Biochemist: The target is a thioesterase from Actinomycetes: MRLDEVDVGPIPADHIDGNGHLSVRFIVEIAAHGAHEVLVACGLTDARRASTHQGVFTAEHHLVYLSEMRVDSDLGVYVRILDRSSRAVILLAFVVDRTRRRVTTVLRTVVVSVDLTTRRARPFAPEVAREIDRVMRRHESLSWSPPFPRWGRLSGSRRRRWRRRIAGGLL

The starting nanobody, numbered sequentially along its chain, is: QVQLQESGGGLVQPGGSLRLSCAASGSIDSITILGWYRQAPGKQREPVAISISEGYLDYAEPVKGRFTISRDNAQNKVYLQMNSLKPEDTAVYYCWLYNFATGRQSWGQGTQVTVSS

The predicted pose of the binder on its target:
């Protein structure tokens, strides 16, 4: 059983920094795109957004950069769903340099389900929630957990705190 | 599939030290996440230490400052240096890895650590 993999597209020239390395902007973009694509696979599609006004809002990114990335590398993004509440989901995305054989970046992202007409948090649609849970169970079958609360499952108090903050807008 | 074998466990007094070793039957390199987990009697297996690449190390709060994970990619070995051991550290310790290239994970058989006064 393996994490969900997302292919990285061609590297635009404006994403090369003055040292000839991939820019931080591009690294954030591919990591976040990978997390988004996993949620699309769970049913958070453009079609659902258009017909139901259910969208997403990125509430939090935590990034760790472990090594520089080179333009000539074959890159992969590998995604794990860690936990969810009725209105939020936590994902971990690993950016992997397959050419140099190293993990270069780790992204922890919190994504909130929102109603695009009211611009307030809303529960995931039941079918989306079921797909998120199915994918999360598949990821948990890897028999490893992130070792620490800041990377892993929402605790009871953190789940309540996150829900209140996101749902109220101004906690 | 990579096989893992732990060694170095045993009986030790509080305040003592042990170094656990884990031999891998295949290549480990920086595309591999490495970890140590432990399971005390009657409890769920819990993470102790994780290594993502050579540059990122993280630890469970109860072991911070006392335990150190390290890796020797050339010899396909993972280590856990355990210092200032406490009775609460008594558990079976498991080596674990995940390889992004293969998408596979492996667990060792476990090694018993007993800290007793």
């Amino acid at each position: 059983m393996r994490l969900d993999e997302v292919d990285v597209g061609p590297i635009p020239a404006d994403h090369i920094d003055g040292n000839g390395h991939l820019s931080v902007r591009f690294i954030v973009e591919i990591a976040a795109h990978g997390a988004h694509e996993v949620l699309v696979a769970c049913g958070l599609t453009d079609a659902r957004r258009a017909s139901t006004h259910q969208g997403v809002f990125t509430a939090e990114h935590h990034l760790v950069y472990l090594s520089e990335m080179r333009v000539d590398s074959d890159l992969g993004v590998y995604v794990r769903i860690l936990d969810r509440s009725s209105r939020a989901v936590i994902l971990l995305a690993f950016v992997v340099d397959r050419t140099r054989r190293r993990v270069t970046t780790v992204l922890r992202t919190v994504v909130v389900s929102v109603d695009l007409t009211t611009r307030r948090a809303r529960p995931f649609a039941p079918e989306v929630a079921r797909e998120i849970d199915r994918v999360m169970r598949r990821h948990e079958s890897l028999s490893w957990s992130p070792p620490f609360p800041r990377w892993g499952r929402l605790s009871g108090s953190r789940r309540r705190r996150w829900r209140r903050r996101i749902a109220g807008g101004l906690l | 599939q990579v096989q893992l074998q732990e060694s170095g466990g045993g009986l030790v007094q509080p305040g003592g030290s042990l170094r656990l070793s884990c031999a891998a039957s295949g290549s480990i390199d920086s595309i591999t996440i490495l970890g140590w987990y432990r399971q005390a009697p009657g409890k769920q297996r819990e993470p102790v230490a994780i290594s993502i690449s050579e540059g990122y190390l993280d630890y469970a709060e109860p072991v911070k400052g006392r335990f150190t994970i390290s890796r020797d990619n050339a010899q396909n070995k993972v280590y856990l240096q355990m210092n200032s051991l406490k009775p609460e550290d008594t558990a079976v310790y498991y080596c674990w890895l995940y390889n992004f290239a293969t998408g596979r994970q492996s667990w060792g058989q476990g090694t018993q650590v007993t800290v007793s006064s």

Structural biologist: All structures and binding changes here are computed, with none confirmed by measurement.

Biochemist: The first candidate has aspartate in place of Ser30, glutamate in place of Asp58 and leucine in place of Phe100. On the target, Ser30 meets Arg102 and Val103's backbone, Asp58 grazes Phe148, and Phe100 nestles among Tyr78, Phe94, Val96 and Val103. Is predicted binding better, or not?

Structural biologist: Not better; about unchanged, so the starting design stays. Asp30 keeps serine's contacts, while Glu58 brushes the target's Pro147 and Leu100 retains only Phe94. The aromatic ring at 100 seems dispensable.

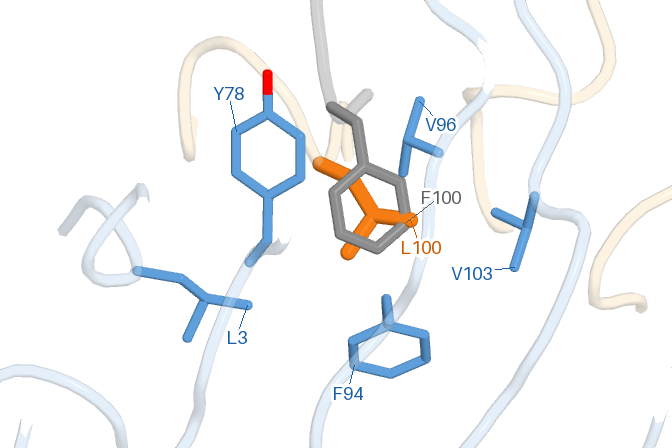
Leucine (orange) in place of Phe100 (gray), with target residues including Tyr78 and Phe94 in blue. These views use one predicted model apiece and draw its polar contacts as dashes; the text goes by what most predictions agree on, which may be fewer bonds.

Biochemist: Next, arginine replaces Tyr59, leucine replaces Tyr98 and tyrosine replaces Gly103. Tyr59 has no stable partner, Tyr98 hydrogen-bonds to the target's Leu3 backbone and packs against Leu3 and Leu142, and Gly103 skims Met1 and Arg2. The predicted effect?

Structural biologist: Decline. It is steep, and no reliable pose emerges. Losing Tyr98's ring and hydroxyl may contribute.

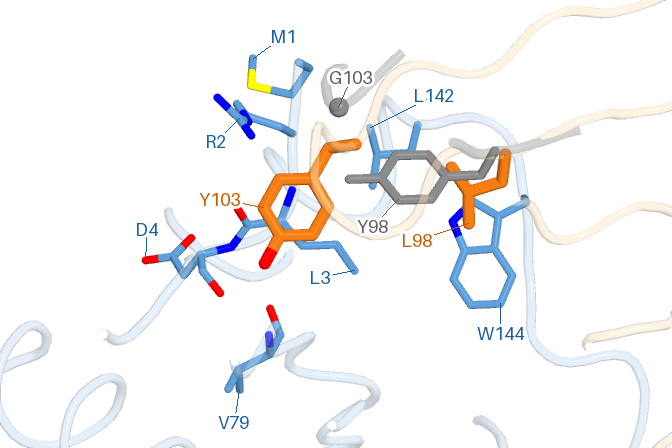
Tyrosine in place of Gly103 and leucine in place of Tyr98, overlaid on the earlier pose near target Met1, Leu3 and Leu142.

Biochemist: Suppose threonine replaces Ile33, which rests on the target's Phe94, and phenylalanine replaces the unengaged Tyr59. Would predicted binding remain the same?

Structural biologist: No, it would fall sharply, with no dependable placement. A smaller, polar residue may suit Phe94 poorly, though neither mutation is tested alone.

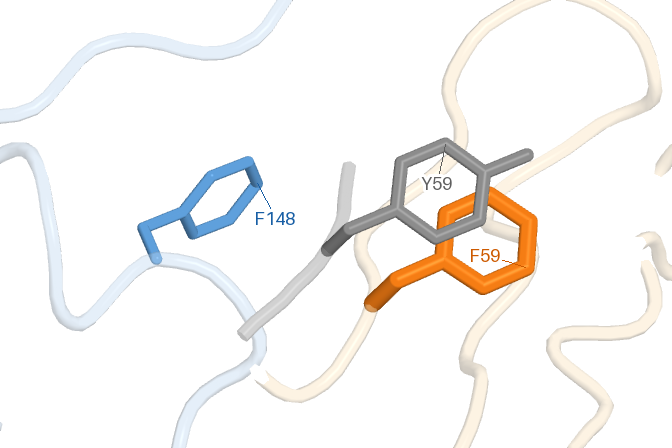
Phenylalanine in place of Tyr59, with target Phe148.

Biochemist: Now take valine in place of Ile31, serine in place of Tyr56 and alanine in place of Thr102. Ile31 contacts the target's Val96 and Arg101, Tyr56 covers its Val64 and Leu66, and Thr102 has no lasting contact. Is binding expected to improve?

Structural biologist: No, it's predicted to be much worse, and the pose is uncertain. Shrinking residues 31 and 56 plausibly sacrifices hydrophobic packing.

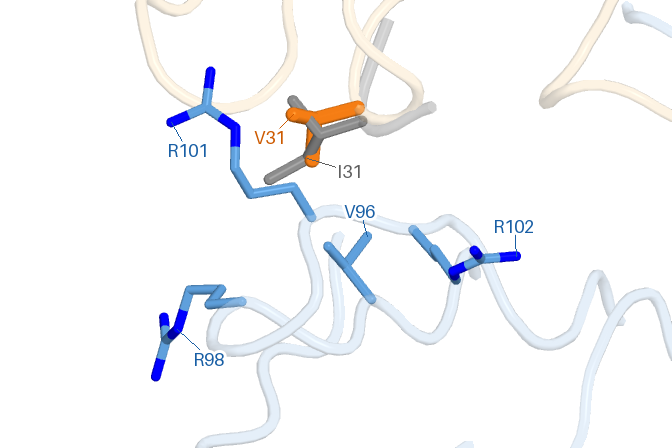
Valine in place of Ile31, near target Val96 and Arg101.

Biochemist: What about lysine in place of Ile52, asparagine in place of Asp58 and histidine in place of Tyr59? Ile52 lies against the target's Leu66 and Val103; the others make little contact. A verdict on the prediction?

Structural biologist: Decline, and a large one. Without a trustworthy pose, I can only suspect that lysine's charge is unwelcome on that nonpolar patch.

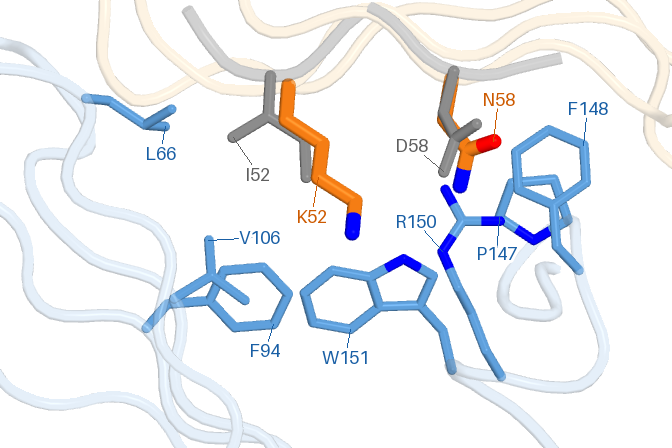
Lysine in place of Ile52 and asparagine in place of Asp58, overlaid on the earlier pose near target Leu66 and Phe148.

Biochemist: Say tyrosine replaces Asp58, and phenylalanine replaces both Tyr59 and Tyr98. Only Tyr98 is firmly engaged, at the target's Leu3 and Leu142. Would modelled binding hold?

Structural biologist: No, it would drop greatly, leaving the placement unresolved. Phenylalanine lacks the hydroxyl to bond with the target's backbone, which may matter, as may the bulk at 58.

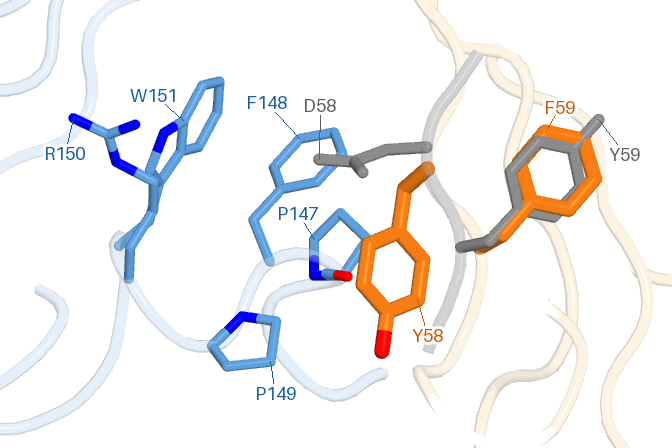
Tyrosine in place of Asp58 and phenylalanine in place of Tyr59, near target Phe148 and Arg150.

Biochemist: Then comes glutamate in place of Ile33, beside the target's Phe94, and arginine in place of Tyr98, beside its Leu3 and Leu142. Is predicted binding better?

Structural biologist: It's far worse, with no convincing pose. Both mutations put charges against hydrophobic surface, where shedding water is probably costly.

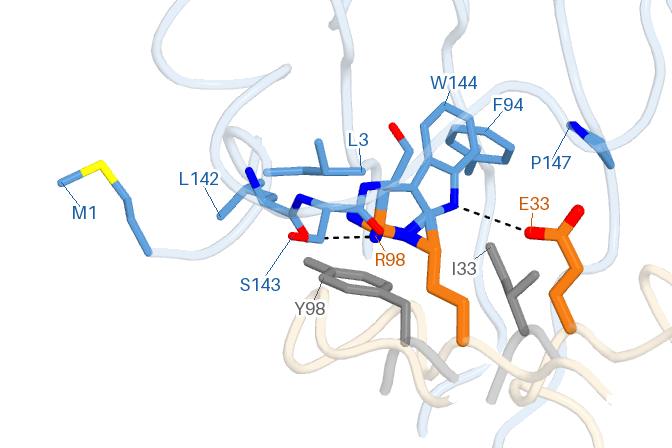
Arginine in place of Tyr98 and glutamate in place of Ile33, near target Leu3, Phe94 and Leu142.

Biochemist: Here leucine replaces Trp96, tryptophan replaces Phe100 and asparagine replaces Gln105. On the target, Trp96 meets Trp144, Phe100 occupies the patch around Tyr78, and Gln105 bonds to the backbone of Ser141 and Leu142. The computed consequence, briefly?

Structural biologist: A severe decline. The new contacts can't be assigned, but tryptophan might crowd its site while the shorter residues fall short of their partners.

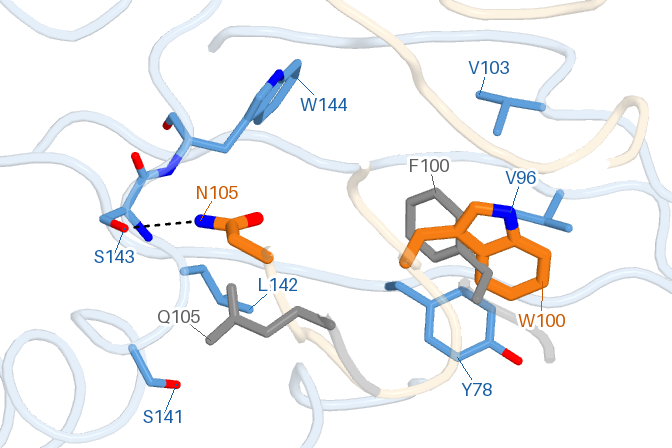
Tryptophan in place of Phe100 and asparagine in place of Gln105, near target Tyr78, Ser141 and Leu142.

Biochemist: Consider tryptophan in place of Ser30, which adjoins the target's Arg102 and Val103, and leucine in place of Asn99, which grazes its Arg101. Would predicted binding stay level?

Structural biologist: No, it would decrease steeply, without a settled pose. Tryptophan may be too bulky where the two backbones pair.

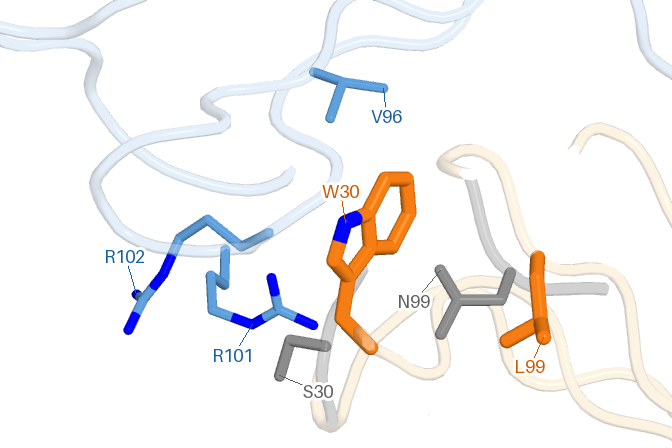
Tryptophan in place of Ser30 and leucine in place of Asn99, overlaid on the earlier pose near target Arg101 and Arg102.

Biochemist: Still on the starting design, methionine replaces Ile33, glutamate replaces Asp58 and leucine replaces Phe100. Ile33 and Phe100 share the target's Phe94, and Asp58 just reaches its Phe148. Better in the prediction, or not?

Structural biologist: About the same, so nothing is kept. Met33 spans the target's Phe94 and Trp144, and Glu58 meets its Phe148 and Trp151. However, Leu100 holds only Phe94, and the binder's Ile52 leaves Leu66. Gains and losses may cancel.

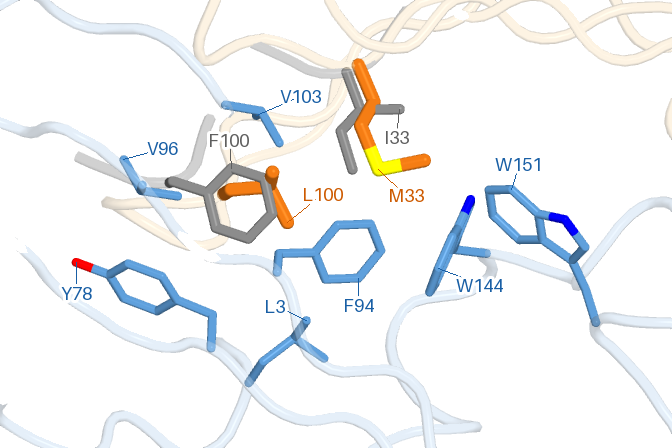
Leucine in place of Phe100 and methionine in place of Ile33, near target Phe94 and Trp144.

Biochemist: Another candidate has aspartate in place of Ser30, isoleucine in place of Phe100 and glutamate in place of Gln105. The originals touch, respectively, the target's Arg102 and Val103, its Tyr78 patch, and its Ser141 and Leu142. A verdict on the predicted change?

Structural biologist: Improvement. This becomes the best design so far. Glu105 hydrogen-bonds to the target's Ser143 and Trp144 backbone, Ile100 keeps Tyr78 and Phe94, and Asp30 preserves serine's contacts. Elsewhere, the binder's Tyr98 gains a bond to Met1 and its Pro47 reaches Phe148, although some packing on target Leu66, Val96 and Leu142 goes. The new bonds and an acid near Arg102 may help, but no mutation earns sole credit.

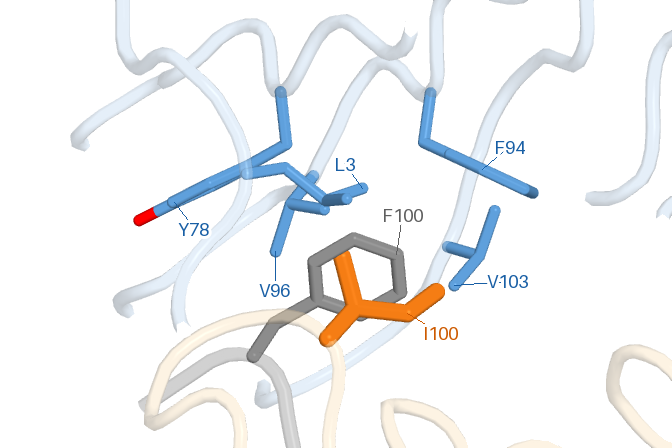
Isoleucine in place of Phe100, near target Tyr78 and Phe94.

Biochemist: On that design, phenylalanine replaces Tyr59, tryptophan replaces Tyr98 and leucine replaces Gly103. Tyr59 skims the target's Phe148, Tyr98 leans on its Trp144, and both Tyr98 and Gly103 bond to its Met1 backbone. Would computed binding remain the same?

Structural biologist: No, it would fall a long way. Trp98 meets the target's Phe94 and Trp144, Leu103 meets Arg2, and Phe59 has no stable partner. Both bonds to Met1 vanish, and extra packing apparently can't compensate.

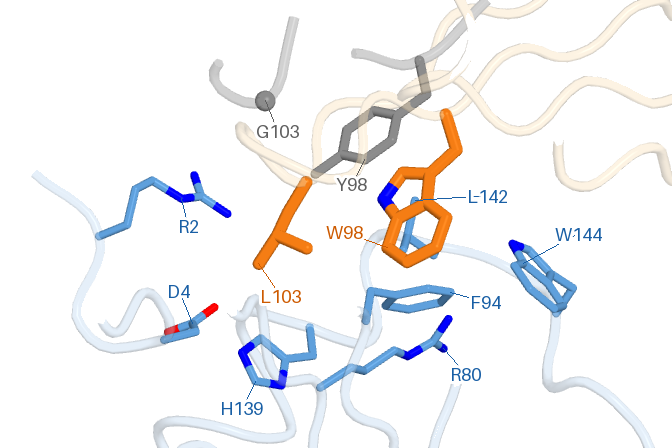
Tryptophan in place of Tyr98 and leucine in place of Gly103, near target Arg2, Phe94 and Trp144.

Biochemist: How about valine in place of Ala101 and serine in place of Thr102? Both originals brush the target's Arg2, and Ala101 also its Tyr78. Is predicted binding better than for the best design so far?

Structural biologist: Better, yes, and both carry forward. Val101 packs against the target's Tyr78 and Ser102 still grazes Arg2, though the binder's Pro47 loses Phe148. Valine's added methyl groups may fill space beside the ring, but serine could contribute too.

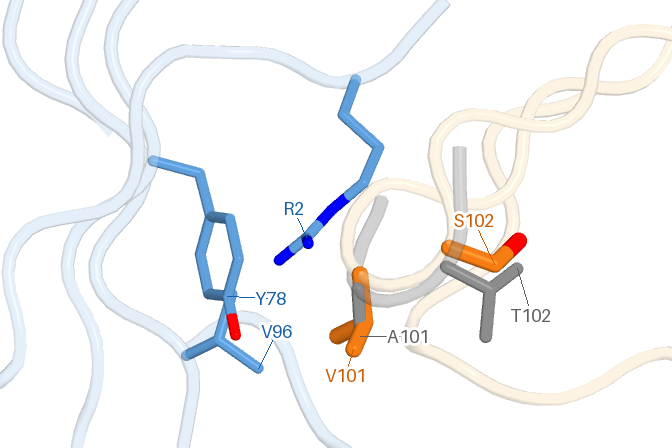
Valine in place of Ala101 and serine in place of Thr102, near target Arg2 and Tyr78.

Biochemist: Now put glutamate in place of both Asp58 and Arg104, neither of which consistently touches the target in this design. The prediction?

Structural biologist: Improvement. Both are kept. Glu58 lies against the target's Phe148, forms a salt bridge with Arg150 and hydrogen-bonds to Trp151, probably thanks to its longer reach. Earlier candidates with Glu58 lack that bridge and show no gain, so context seems to matter. Glu104 stays unengaged, though its reversed charge could help.

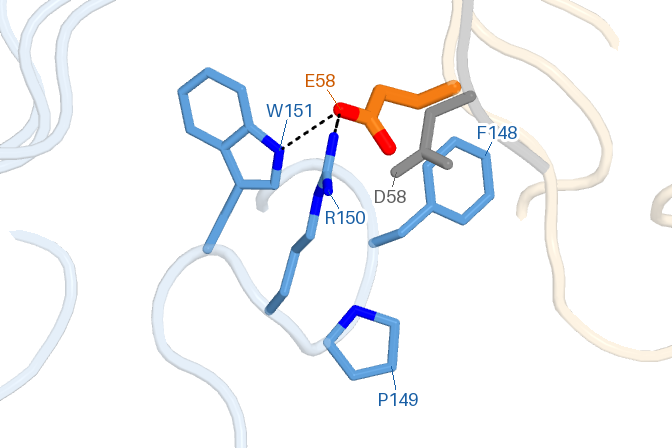
Glutamate in place of Asp58, near target Phe148, Arg150 and Trp151.

Biochemist: Suppose threonine replaces Ile33, aspartate replaces Ser53 and phenylalanine replaces Tyr98. On the target, Ile33 touches Phe94, Ser53 skims Leu66, and Tyr98 bonds to Met1 while resting on Leu3. Would predicted binding be unchanged?

Structural biologist: No, it would decrease greatly, so these are dropped. Thr33 leaves the target's Phe94, Asp53 presses a charge against Leu66, and Phe98 contacts Leu3 and Leu142 without the hydrogen bond. The binder's Asp30 gains a salt bridge to Arg102 but loses its backbone bond to Val103. Poorer packing and lost bonds probably share the blame.

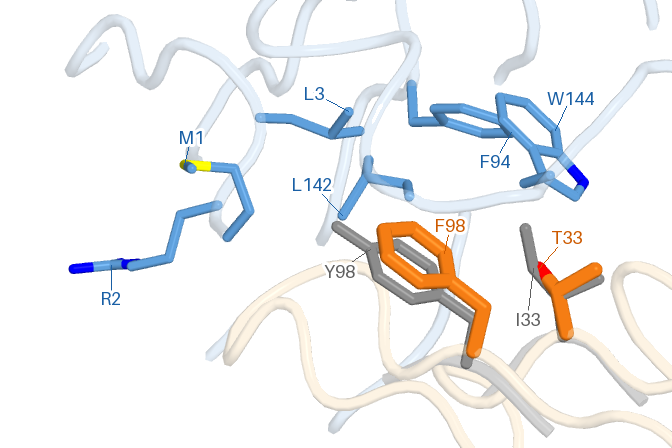
Phenylalanine in place of Tyr98 and threonine in place of Ile33, near target Met1, Leu3 and Phe94.

Biochemist: Which design is best overall?

Structural biologist: The one carrying Asp30, Glu58, Ile100, Val101, Ser102, Glu104 and Glu105. It has a confidently modelled interface and is predicted to bind far better than the start: QVQLQESGGGLVQPGGSLRLSCAASGSIDDITILGWYRQAPGKQREPVAISISEGYLEYAEPVKGRFTISRDNAQNKVYLQMNSLKPEDTAVYYCWLYNIVSGEESWGQGTQVTVSS

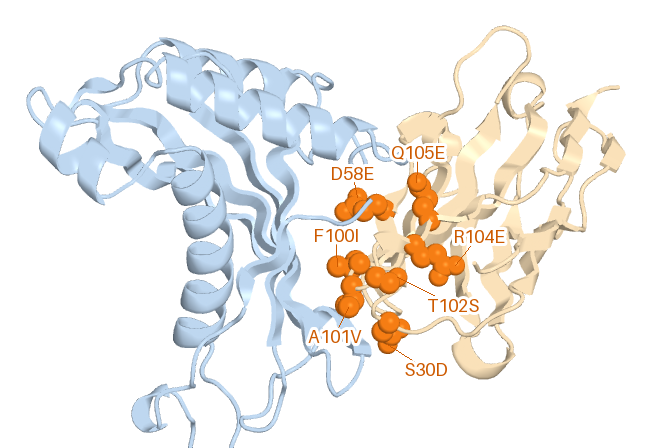
The final complex, with the target pale blue, the binder pale orange and the changed side chains as orange spheres.

Biochemist: So what does this target want from a binder?

Structural biologist: The predictions favor a hydrophobic core: binder Ile33, Ile52 and Ile100 on the target's Phe94, Val101 on Tyr78, Tyr56 on Val64 and Leu66, and Trp96 on Trp144. Tyrosine suits position 98, combining packing with a bond to the target's backbone. Around that core they favor acids: binder Asp29 and Asp30 by the target's Arg101 and Arg102, Glu58 at Arg150, and Glu105 at Ser143.

They argue against polar or charged residues at binder positions 33 and 52, replacing Tyr98, shrinking Tyr56 or Trp96, and much added bulk at 30, 100 or 103. Because the mutations come in groups, each preference remains an inference.